# Designing an antibody Fv against a Virgibacillus iron-sulfur cluster biosynthesis family protein

Target sequence: MKLAITESALERLQAVGANRYANLLLWYDIEGCGCGVNGVNRILFTNDMKDTYKKVDNNSDFCVWVPEQQMIFFAEEMTLERRGGLLRLKSASEMLNAFISPQSLLDFPEQIKS

Starting Fv, with VH and VL each numbered sequentially: VH: QVQLQESGPGLVKPSETLSLTCTVSGGSIRFSQFSWIRQPPGKGLEWIGYINYFEKTNYNPSLKSRVTISVDTAKNQFSLNLNSVTAADTAVYYCARTSSRDINDFEVPAGLGVWGQGTPVTVSS VL: DIVMTQSPLSLPVTPGEPASMSCRSSQSLVDMDGDSRLDWYLQKPGQSPQLLIYLASNRESGVSDRFSGSGSGTNFTLKISRVEAEDVGVYYCMQSLQTPYTFGPGTKVDIK

Folding the sequences together gives this model.
């Protein structure tokens, strides 16, 4: 699994979390919208690591991870790119998340904390 | 400013391997996609393939069995190997870089905005 | 493979006059963002190709505003509002929607 991070997306990630976090977690969040019906593909800064996290190859100095059980909700090749004040995550065939706010990078679901 | 420069032998014998290197200066290969393109004498342009930082390649099916594109991130270079050449492989060979754009506040990779000068290669016995 | 065609293949021009050329693709070039993945390049005699227009209608930095691109989907047009001697060369369109990326055969622009 690979994540290409564009130069301007990396600048945004560094502005939000480089001095506080070394790790990014790809997370499929079924609880994040409060509806519980469909999940949302998210990217999160984290210092809390689990043995079930698998390494995602990427072109930055961040370590990128994904829970093994959630890999099916992502793509083998993805791009994180800037969209105005937001980021977006896509694959060659689909938009995984078109609207990733800087605040959402720091908004941890309760499941991660345990 | 990013600049590209092709280098390699100008003459290759039939059945041998053509090897070219593109040196990238004034920028990093970390964020960009790089292509090889060729132009036979008096003819149009043919895209050979591309490579990125992850060594992900895509090759023109017409050349796929004979072509290898590679990257050396430490030297800021990428290379073309074309096996078993014939006179049909005589051409000017170019390397080019896909440029990143800012269109209506989002980043879009579009257009081969930087080209090398091209290097002529003749395949002759 | 997406086949690119260009018309005319040869375009004699008079300095000071407008010029127009077309490019057509065998299938739509519209990507998931709604952009047509079509570029225009100029190759002047003895030089490398240079980018003029990307994504059908966006002028590359440093390219004269005499050049404009238009069209979407499968039909595209490049216009020169007032031809100058430096515009002589071969104009190629290229699609970058899917691999293999493909060029048109070129439109050769010469002074009459």
């Amino acid at each position: 699994m690979k994540l290409a991070i564009t130069e301007s997306a990396l600048e945004r990630l560094q502005a939000v979390g480089a001095n506080r976090y070394a790790n990014l977690l790809l997370w499929y969040d079924i609880e994040g919208c409060g509806c519980g019906v469909n999940g949302v593909n998210r990217i999160l800064f984290t210092n809390d690591m689990k043995d079930t996290y698998k390494k995602v190859d990427n072109n930055s100095d961040f370590c990128v991870w994904v829970p093994e059980q959630q890999m099916i909700f992502f793509a083998e090749e993805m791009t994180l790119e800037r969209r105005g004040g937001l980021l977006r995550l896509k694959s060659a065939s689909e938009m995984l998340n078109a609207f990733i706010s800087p605040q959402s990078l720091l908004d941890f679901p309760e499941q991660i904390k345990s | 400013q990013v600049q590209l420069q092709e280098s390699g032998p100008g003459l290759v014998k039939p059945s041998e391997t053509l090897s070219l290197t593109c040196t990238v200066s004034g920028g990093s290969i970390r964020f960009s996609q790089f292509s090889w393109i060729r132009q036979p004498p008096g003819k149009g342009l043919e895209w050979i393939g591309y490579i990125n930082y992850f060594e992900k390649t895509n090759y023109n099916p017409s050349l796929k069995s004979r072509v290898t594109i590679s990257v050396d991130t430490a030297k800021n270079q990428f290379s073309l190997n074309l096996n078993s050449v014939t006179a049909a492989d005589t051409a000017v060979y170019y390397c080019a870089r896909t440029s990143s754009r800012d269109i209506n506040d989002f980043e879009v990779p579009a257009g081969l905005g930087v080209w090398g000068q091209g290097t002529p290669v003749t395949v002759s016995s | 493979d997406i086949v690119m065609t260009q018309s005319p293949l040869s375009l004699p021009v008079t300095p000071g006059e407008p010029a127009s050329m077309s490019c057509r693709s065998s299938q739509s070039l519209v990507d998931m963002d709604g952009d047509s993945r079509l570029d225009w390049y100029l190759q002047k005699p003895g030089q490398s190709p240079q980018l003029l227009i990307y994504l059908a209608s966006n002028r590359e930095s440093g390219v004269s505003d005499r050049f404009s691109g238009s069209g979407s989907g499968t039909n595209f047009t490049l216009k020169i509002s007032r031809v100058e001697a430096e515009d002589v060369g071969v104009y190629y369109c290229m699609q970058s929607l899917q691999t293999p990326y493909t060029f048109g055969p070129g439109t050769k622009v010469d002074i009459k």

All structures and outcomes here are computed, with each change judged from a modelled interface rather than measured.

## Aromatic residues of VH

Problem: In round 1, VH Tyr53 grazes the target's Asn59, while VH Phe54 rests on its Lys2, Leu3, Ala4, Asp57 and Asn58. What do the CDR-H2 substitutions Y53N and F54H do?

Solution: The variant ranks worse than the parent sequence and has no reliable pose. Smaller, more polar side chains may cover this patch less well.

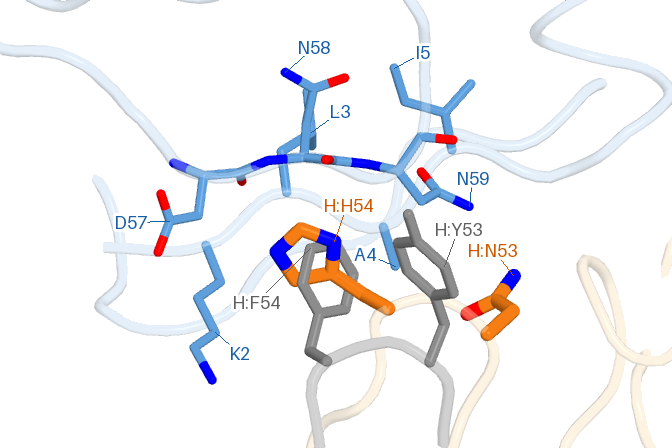
VH F54H and Y53N near target Lys2, Ala4 and Asn59, with old side chains in gray, new ones in orange and target residues in blue. The close-ups each come from a single predicted structure, whose polar contacts are dashed; the discussion ignores those that don't recur across predictions.

Problem: VH Phe31 in CDR-H1 lies against the target's Glu7 and Leu10, and VH Phe106 in CDR-H3 against its Arg83 and Arg88. How do F31L and F106G fare?

Solution: Predicted affinity decreases, and the binding geometry is uncertain. Aromatic rings can stack on arginine, so glycine plausibly forfeits useful contact, though leucine may also cost something.

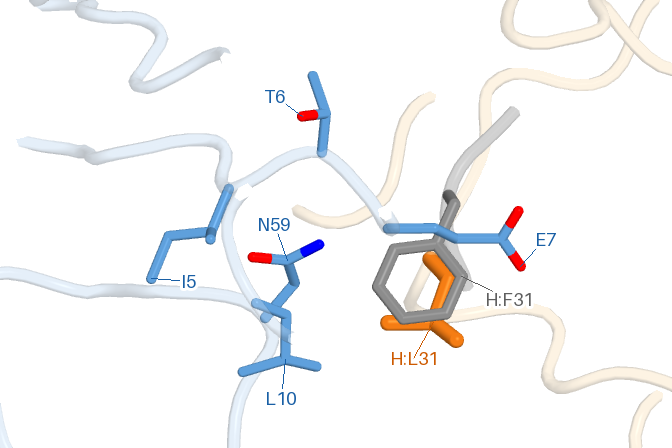
VH F31L beside target Thr6, Glu7 and Leu10.

Problem: What if VH F31M replaces the ring touching target Glu7 and Leu10, while VH F54Y adds a hydroxyl to the ring over target Lys2 to Ala4?

Solution: The pair is predicted to be deleterious. With no trustworthy pose, it is unclear whether methionine's flexibility or the added hydroxyl matters more.

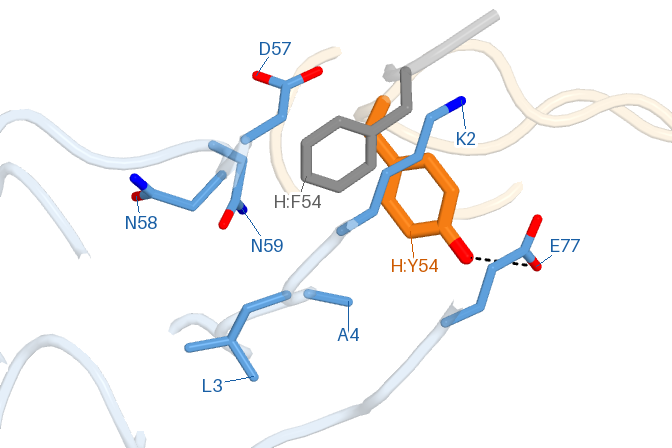
VH F54Y near target Lys2, Ala4, Asp57 and Asn58.

Problem: VH Asp102 forms a salt bridge with target Arg82. What happens when D102E lengthens it and VH F54G removes the ring next to target Ala4 and Asn58?

Solution: This design is less likely to bind, by the model, which cannot place it with confidence. Glycine may leave a gap, or the longer acid may meet Arg82 awkwardly.

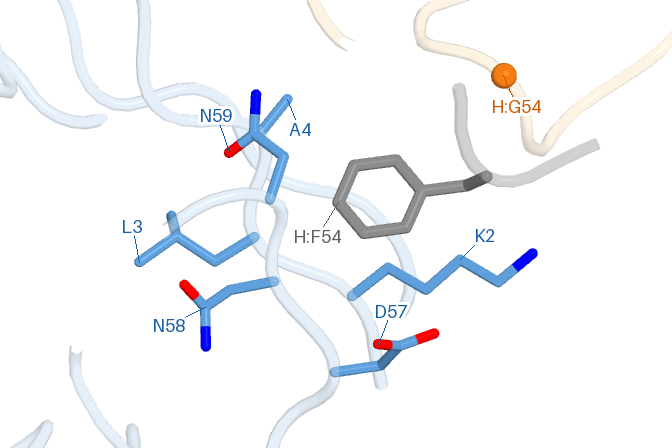
VH F54G, overlaid on the earlier design's pose, near target Lys2, Ala4 and Asn58.

## CDR-H3 and the surrounding loops

Problem: VH Arg101 has no lasting contact with the target, whereas VH Phe106 leans on target Arg83 and Arg88. What comes of R101Y with F106Y?

Solution: The variant ranks better and becomes the parent sequence. Tyr106 keeps the same arginine partners, and Tyr101 also makes no stable contact, so the contacts do not explain the gain. Shedding a positive charge from a loop that faces target arginines could help.

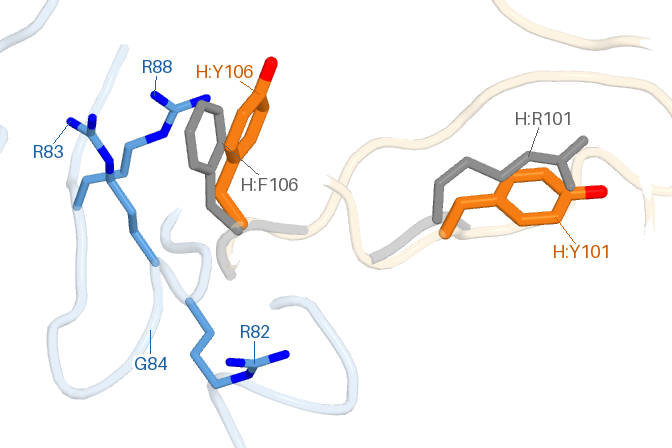
VH F106Y and R101Y with target Arg82, Arg83 and Arg88.

Problem: VH Phe31 now touches target Thr6, Glu7 and Leu10, and VH Phe54 spans target Lys2 to Ala4 and Asp57 to Asn59. What is the effect of F31G with F54Y?

Solution: Predicted affinity decreases sharply, and no dependable pose emerges. Glycine probably leaves the start of the target's helix uncovered, but Tyr54 may share the blame.

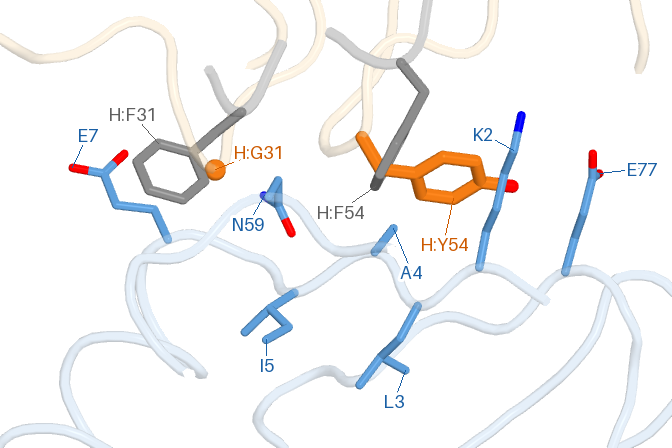
VH F54Y and F31G near target Lys2, Ala4, Glu7 and Asn59.

Problem: VH Arg30 hydrogen-bonds to the backbone of target Asn59 and pairs with Asp61. VH Lys56 forms a salt bridge with target Glu77, and VL Met32 touches target Glu94. How does the Fv respond to VH R30K, VH K56L and VL M32F?

Solution: It ranks far worse, with its placement unresolved. Lysine retains the charge at VH position 30 but lacks arginine's broad hydrogen-bonding head, one possible cause among these substitutions.

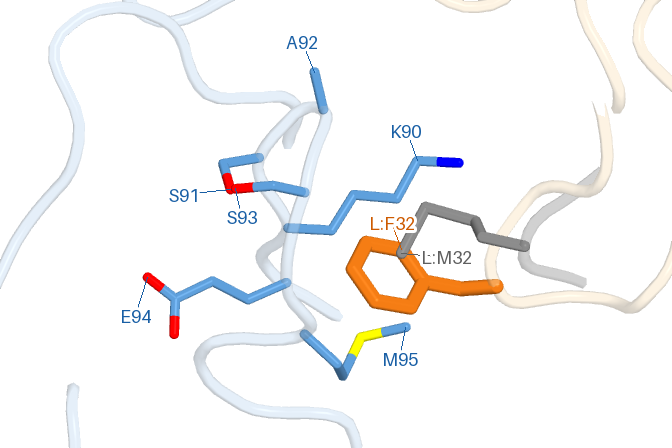
VL M32F beside target Ser93, Glu94 and Met95.

Problem: Round 8 combines VH R30K, at the contact with target Asn59 and Asp61, and VH F54Y, over target Ala4 and Asn58. Are two conservative substitutions tolerated?

Solution: They are predicted to be strongly deleterious, and the model settles on no convincing complex. Both have appeared in other lower-ranked variants, but never alone, so neither can be singled out.

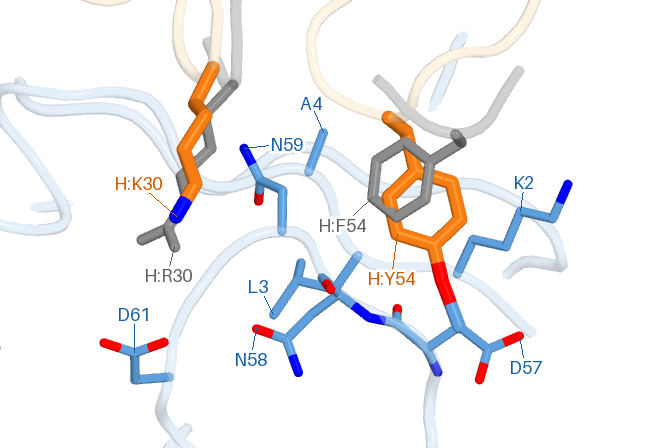
VH F54Y and R30K near target Ala4, Asn58, Asn59 and Asp61.

## CDR-H2 and the target's first strand

Problem: VH Phe54 covers target Lys2 to Ala4 and Asp57 to Asn59, VH Glu55 has no steady partner, and VH Lys56 pairs with target Glu77. What follows from F54R, E55V and K56I together?

Solution: Predicted affinity increases, and all three substitutions enter the parent sequence. Arg54 hydrogen-bonds to the backbone of target Asn58. Val55 sits against target Ala4 and Asn58, with its backbone bonding to Lys2, while Ile56 touches Glu77 without a salt bridge. VH Tyr53 gains contact with target Ala4 and Thr6.

Some contacts disappear: VH Arg30's packing against target Asn59, VH Phe31's against Thr6, and a salt bridge from VL Asp33 to Lys90. The loop seems to refit, with Val55 and Tyr53 taking over part of the phenylalanine's role.

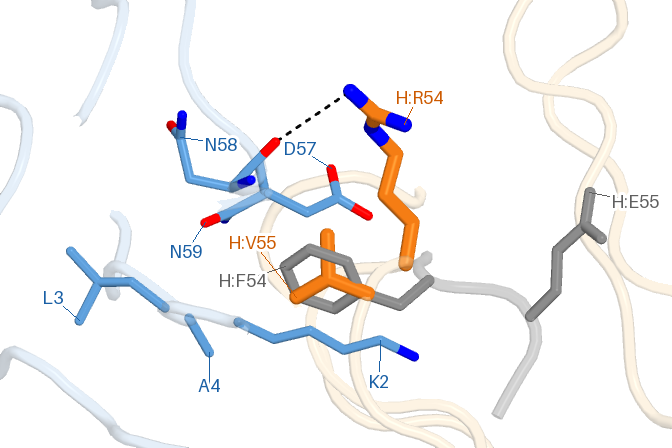
VH F54R and E55V with target Lys2, Ala4 and Asn58.

## Contacts with the target's helix and loops

Problem: VH Phe31 meets target Glu7 and Leu10, and the backbone of VH Asp105 hydrogen-bonds to target Arg82 and Gly84. What does tyrosine do at both sites, in F31Y and D105Y?

Solution: The design is much less likely to bind, by the model, and its pose is unreliable. A hydroxyl may sit poorly near Leu10, or a bulky residue at VH position 105 may disturb the loop's backbone pairing.

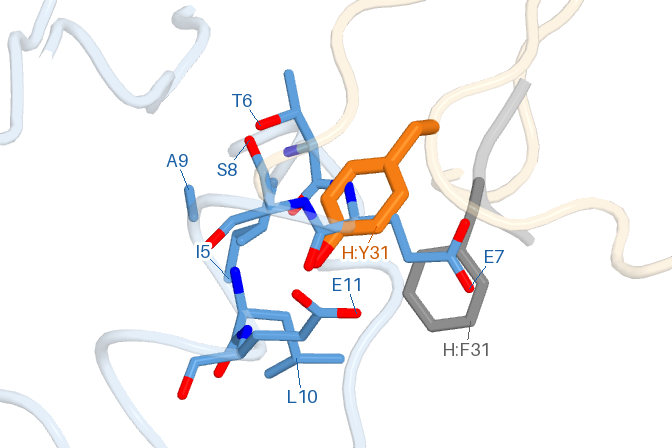
VH F31Y, overlaid on the earlier design's pose, near target Glu7 and Leu10.

Problem: VH Tyr53 lies across target Ala4, Thr6 and Asn59, and VH Tyr106 against target Arg83 and Arg88. How do Y53I and Y106K compare?

Solution: They rank far worse and yield no credible pose. Lysine would bring positive charge up to the arginines, and isoleucine may not span the surface that a ring covers.

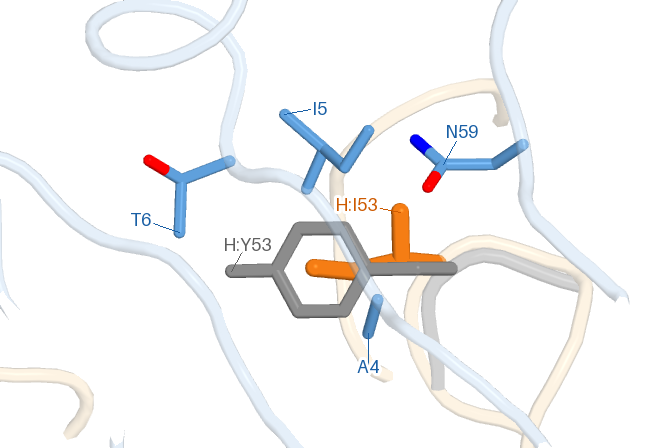
VH Y53I beside target Ala4, Thr6 and Asn59.

Problem: VH Arg30 engages target Asn59 and Asp61, while VL Asp33 in CDR-L1 forms salt bridges with target Arg83 and Arg88. What results from VH R30K with VL D33N?

Solution: Predicted affinity falls steeply, leaving the arrangement of the complex in doubt. Asparagine cannot offset the arginines' charge, and lysine may not reach Asn59 and Asp61 at once.

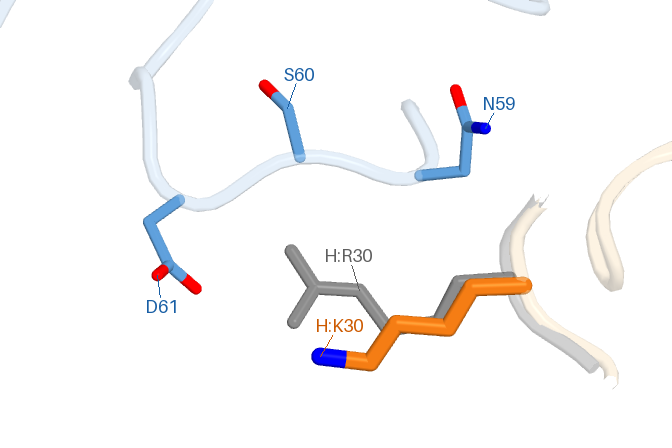
VH R30K near target Asn59, Ser60 and Asp61.

Problem: VH Glu107 hydrogen-bonds to target Thr6 and Ser8. What if E107L joins VH R30Y, at the link to target Asn59 and Asp61, and VH Y53K, over target Ala4 and Thr6?

Solution: The trio is predicted to be highly deleterious, with no well-defined pose. Leucine's side chain cannot accept hydrogen bonds, and tyrosine cannot form a salt bridge, so several anchors probably go together.

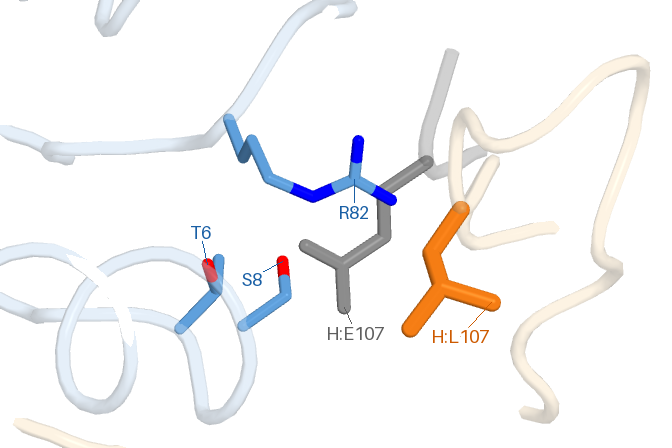
VH E107L, overlaid on the earlier design's pose, near target Thr6, Ser8 and Arg82.

Problem: In round 14, VH F31V shrinks the side chain facing target Glu7 and Leu10, and VH D105Y alters the residue whose backbone meets target Arg82 and Gly84. Where does this pair rank?

Solution: It ranks far worse, and the model finds no consistent way to seat it. Valine may be too short to reach Leu10, although D105Y, shared with round 10, could account for both results.

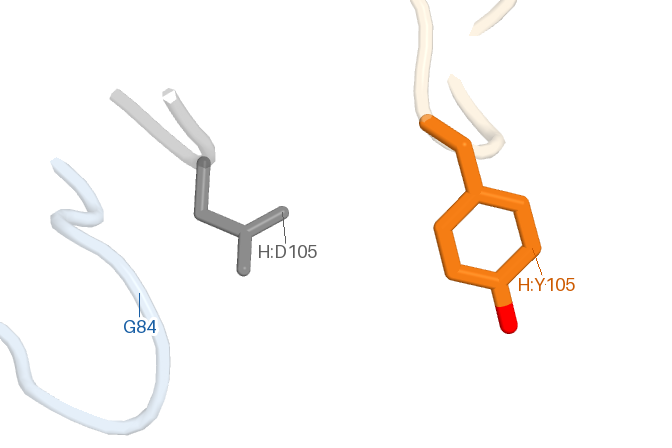
VH D105Y, overlaid on the earlier design's pose, beside target Gly84.

## The flanks of CDR-H2 and CDR-H3

Problem: Neither VH Asn52 nor VH Pro109 makes steady contact with the target. What do N52K and P109D bring?

Solution: Predicted affinity increases greatly, making this the parent sequence. Lys52 hydrogen-bonds to target Thr79, while Asp109 makes no lasting contact. VH Phe31 regains target Thr6 and VL Met32 touches Ser93, although VH Glu107 comes close to the like-charged target Glu81. Lysine's longer reach may help, as may a change in CDR-H3 shape without proline, but their contributions cannot be separated.

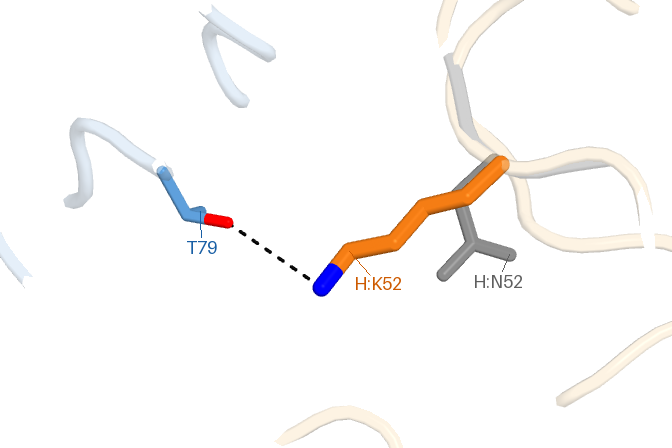
VH N52K with target Thr79.

Problem: VH Val55 contacts target Ala4 and Asp57 to Asn59, and its backbone bonds to Lys2. The backbone of VH Asp105 pairs with that of target Gly84. How do V55I and D105N perform?

Solution: The variant ranks worse, so the parent sequence stays. Ile55 keeps valine's contacts except Asn59, and the Asn105 backbone holds Gly84 and adds a bond to target Arg82. VH Lys52 loses its bond to target Thr79, and VH Glu107 draws away from Glu81 and stops packing against Arg82. The extra bulk may nudge CDR-H2, or the lost negative charge may weaken attraction to the target's arginines.

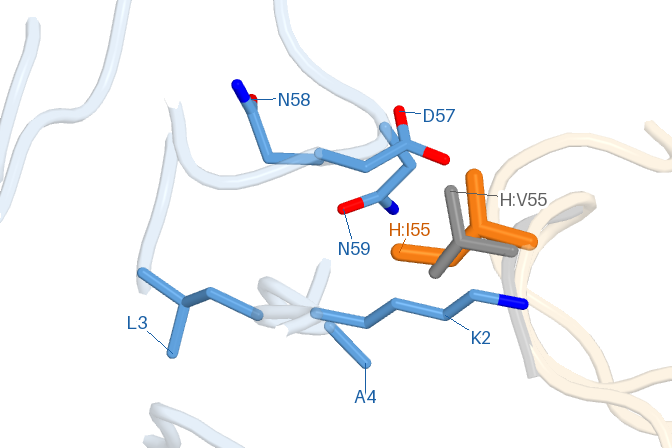
VH V55I near target Lys2, Ala4, Asp57 and Asn58.

## The whole interface

The best design comes from round 15 and ranks far better than the start, with a confidently predicted interface. It carries VH N52K, F54R, E55V, K56I, R101Y, F106Y and P109D.

Final sequence: VH: QVQLQESGPGLVKPSETLSLTCTVSGGSIRFSQFSWIRQPPGKGLEWIGYIKYRVITNYNPSLKSRVTISVDTAKNQFSLNLNSVTAADTAVYYCARTSSYDINDYEVDAGLGVWGQGTPVTVSS VL: DIVMTQSPLSLPVTPGEPASMSCRSSQSLVDMDGDSRLDWYLQKPGQSPQLLIYLASNRESGVSDRFSGSGSGTNFTLKISRVEAEDVGVYYCMQSLQTPYTFGPGTKVDIK

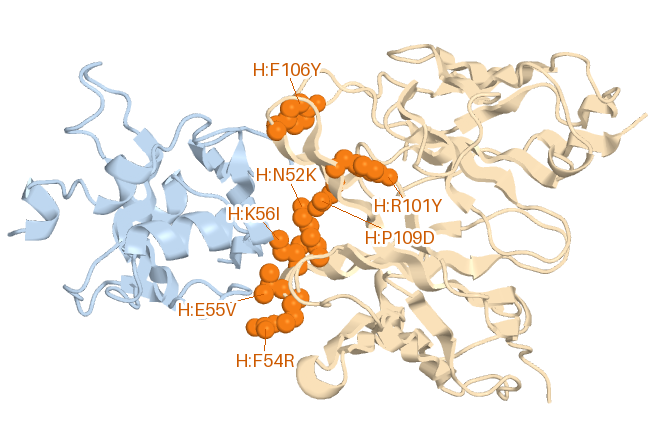
The final complex, with the target in pale blue, the binder in pale orange and side chains that differ from the start as orange spheres.

Around the target's Arg82, Arg83 and Arg88, the predictions favor acids at VH Asp102 and VL Asp33, and an aromatic ring at VH Tyr106. VH Asp105 pairs with the Gly84 backbone, and VH Glu107 accepts hydrogen bonds from target Thr6 and Ser8.

Across the target's first strand, helix and Asp57 to Asp61 loop, they favor rings at VH Phe31 and Tyr53, compact Val55, and Arg30 to link Asn59 with Asp61. VH Lys52 offers a long hydrogen-bond donor to target Thr79, VH Ile56 gives nonpolar contact at Lys2 and Glu77, and VL Met32 covers Ser93 to Met95. The ring at VH position 54 and the salt bridge to Glu77 are dispensable when CDR-H2 is remodelled.

The predictions argue against replacing VH Phe31 or Arg30, even conservatively, against putting positive charge or removing acids near the target's arginines, and against bulk at VH position 105. Every substitution is tested alongside others, so these preferences remain inferences about single positions.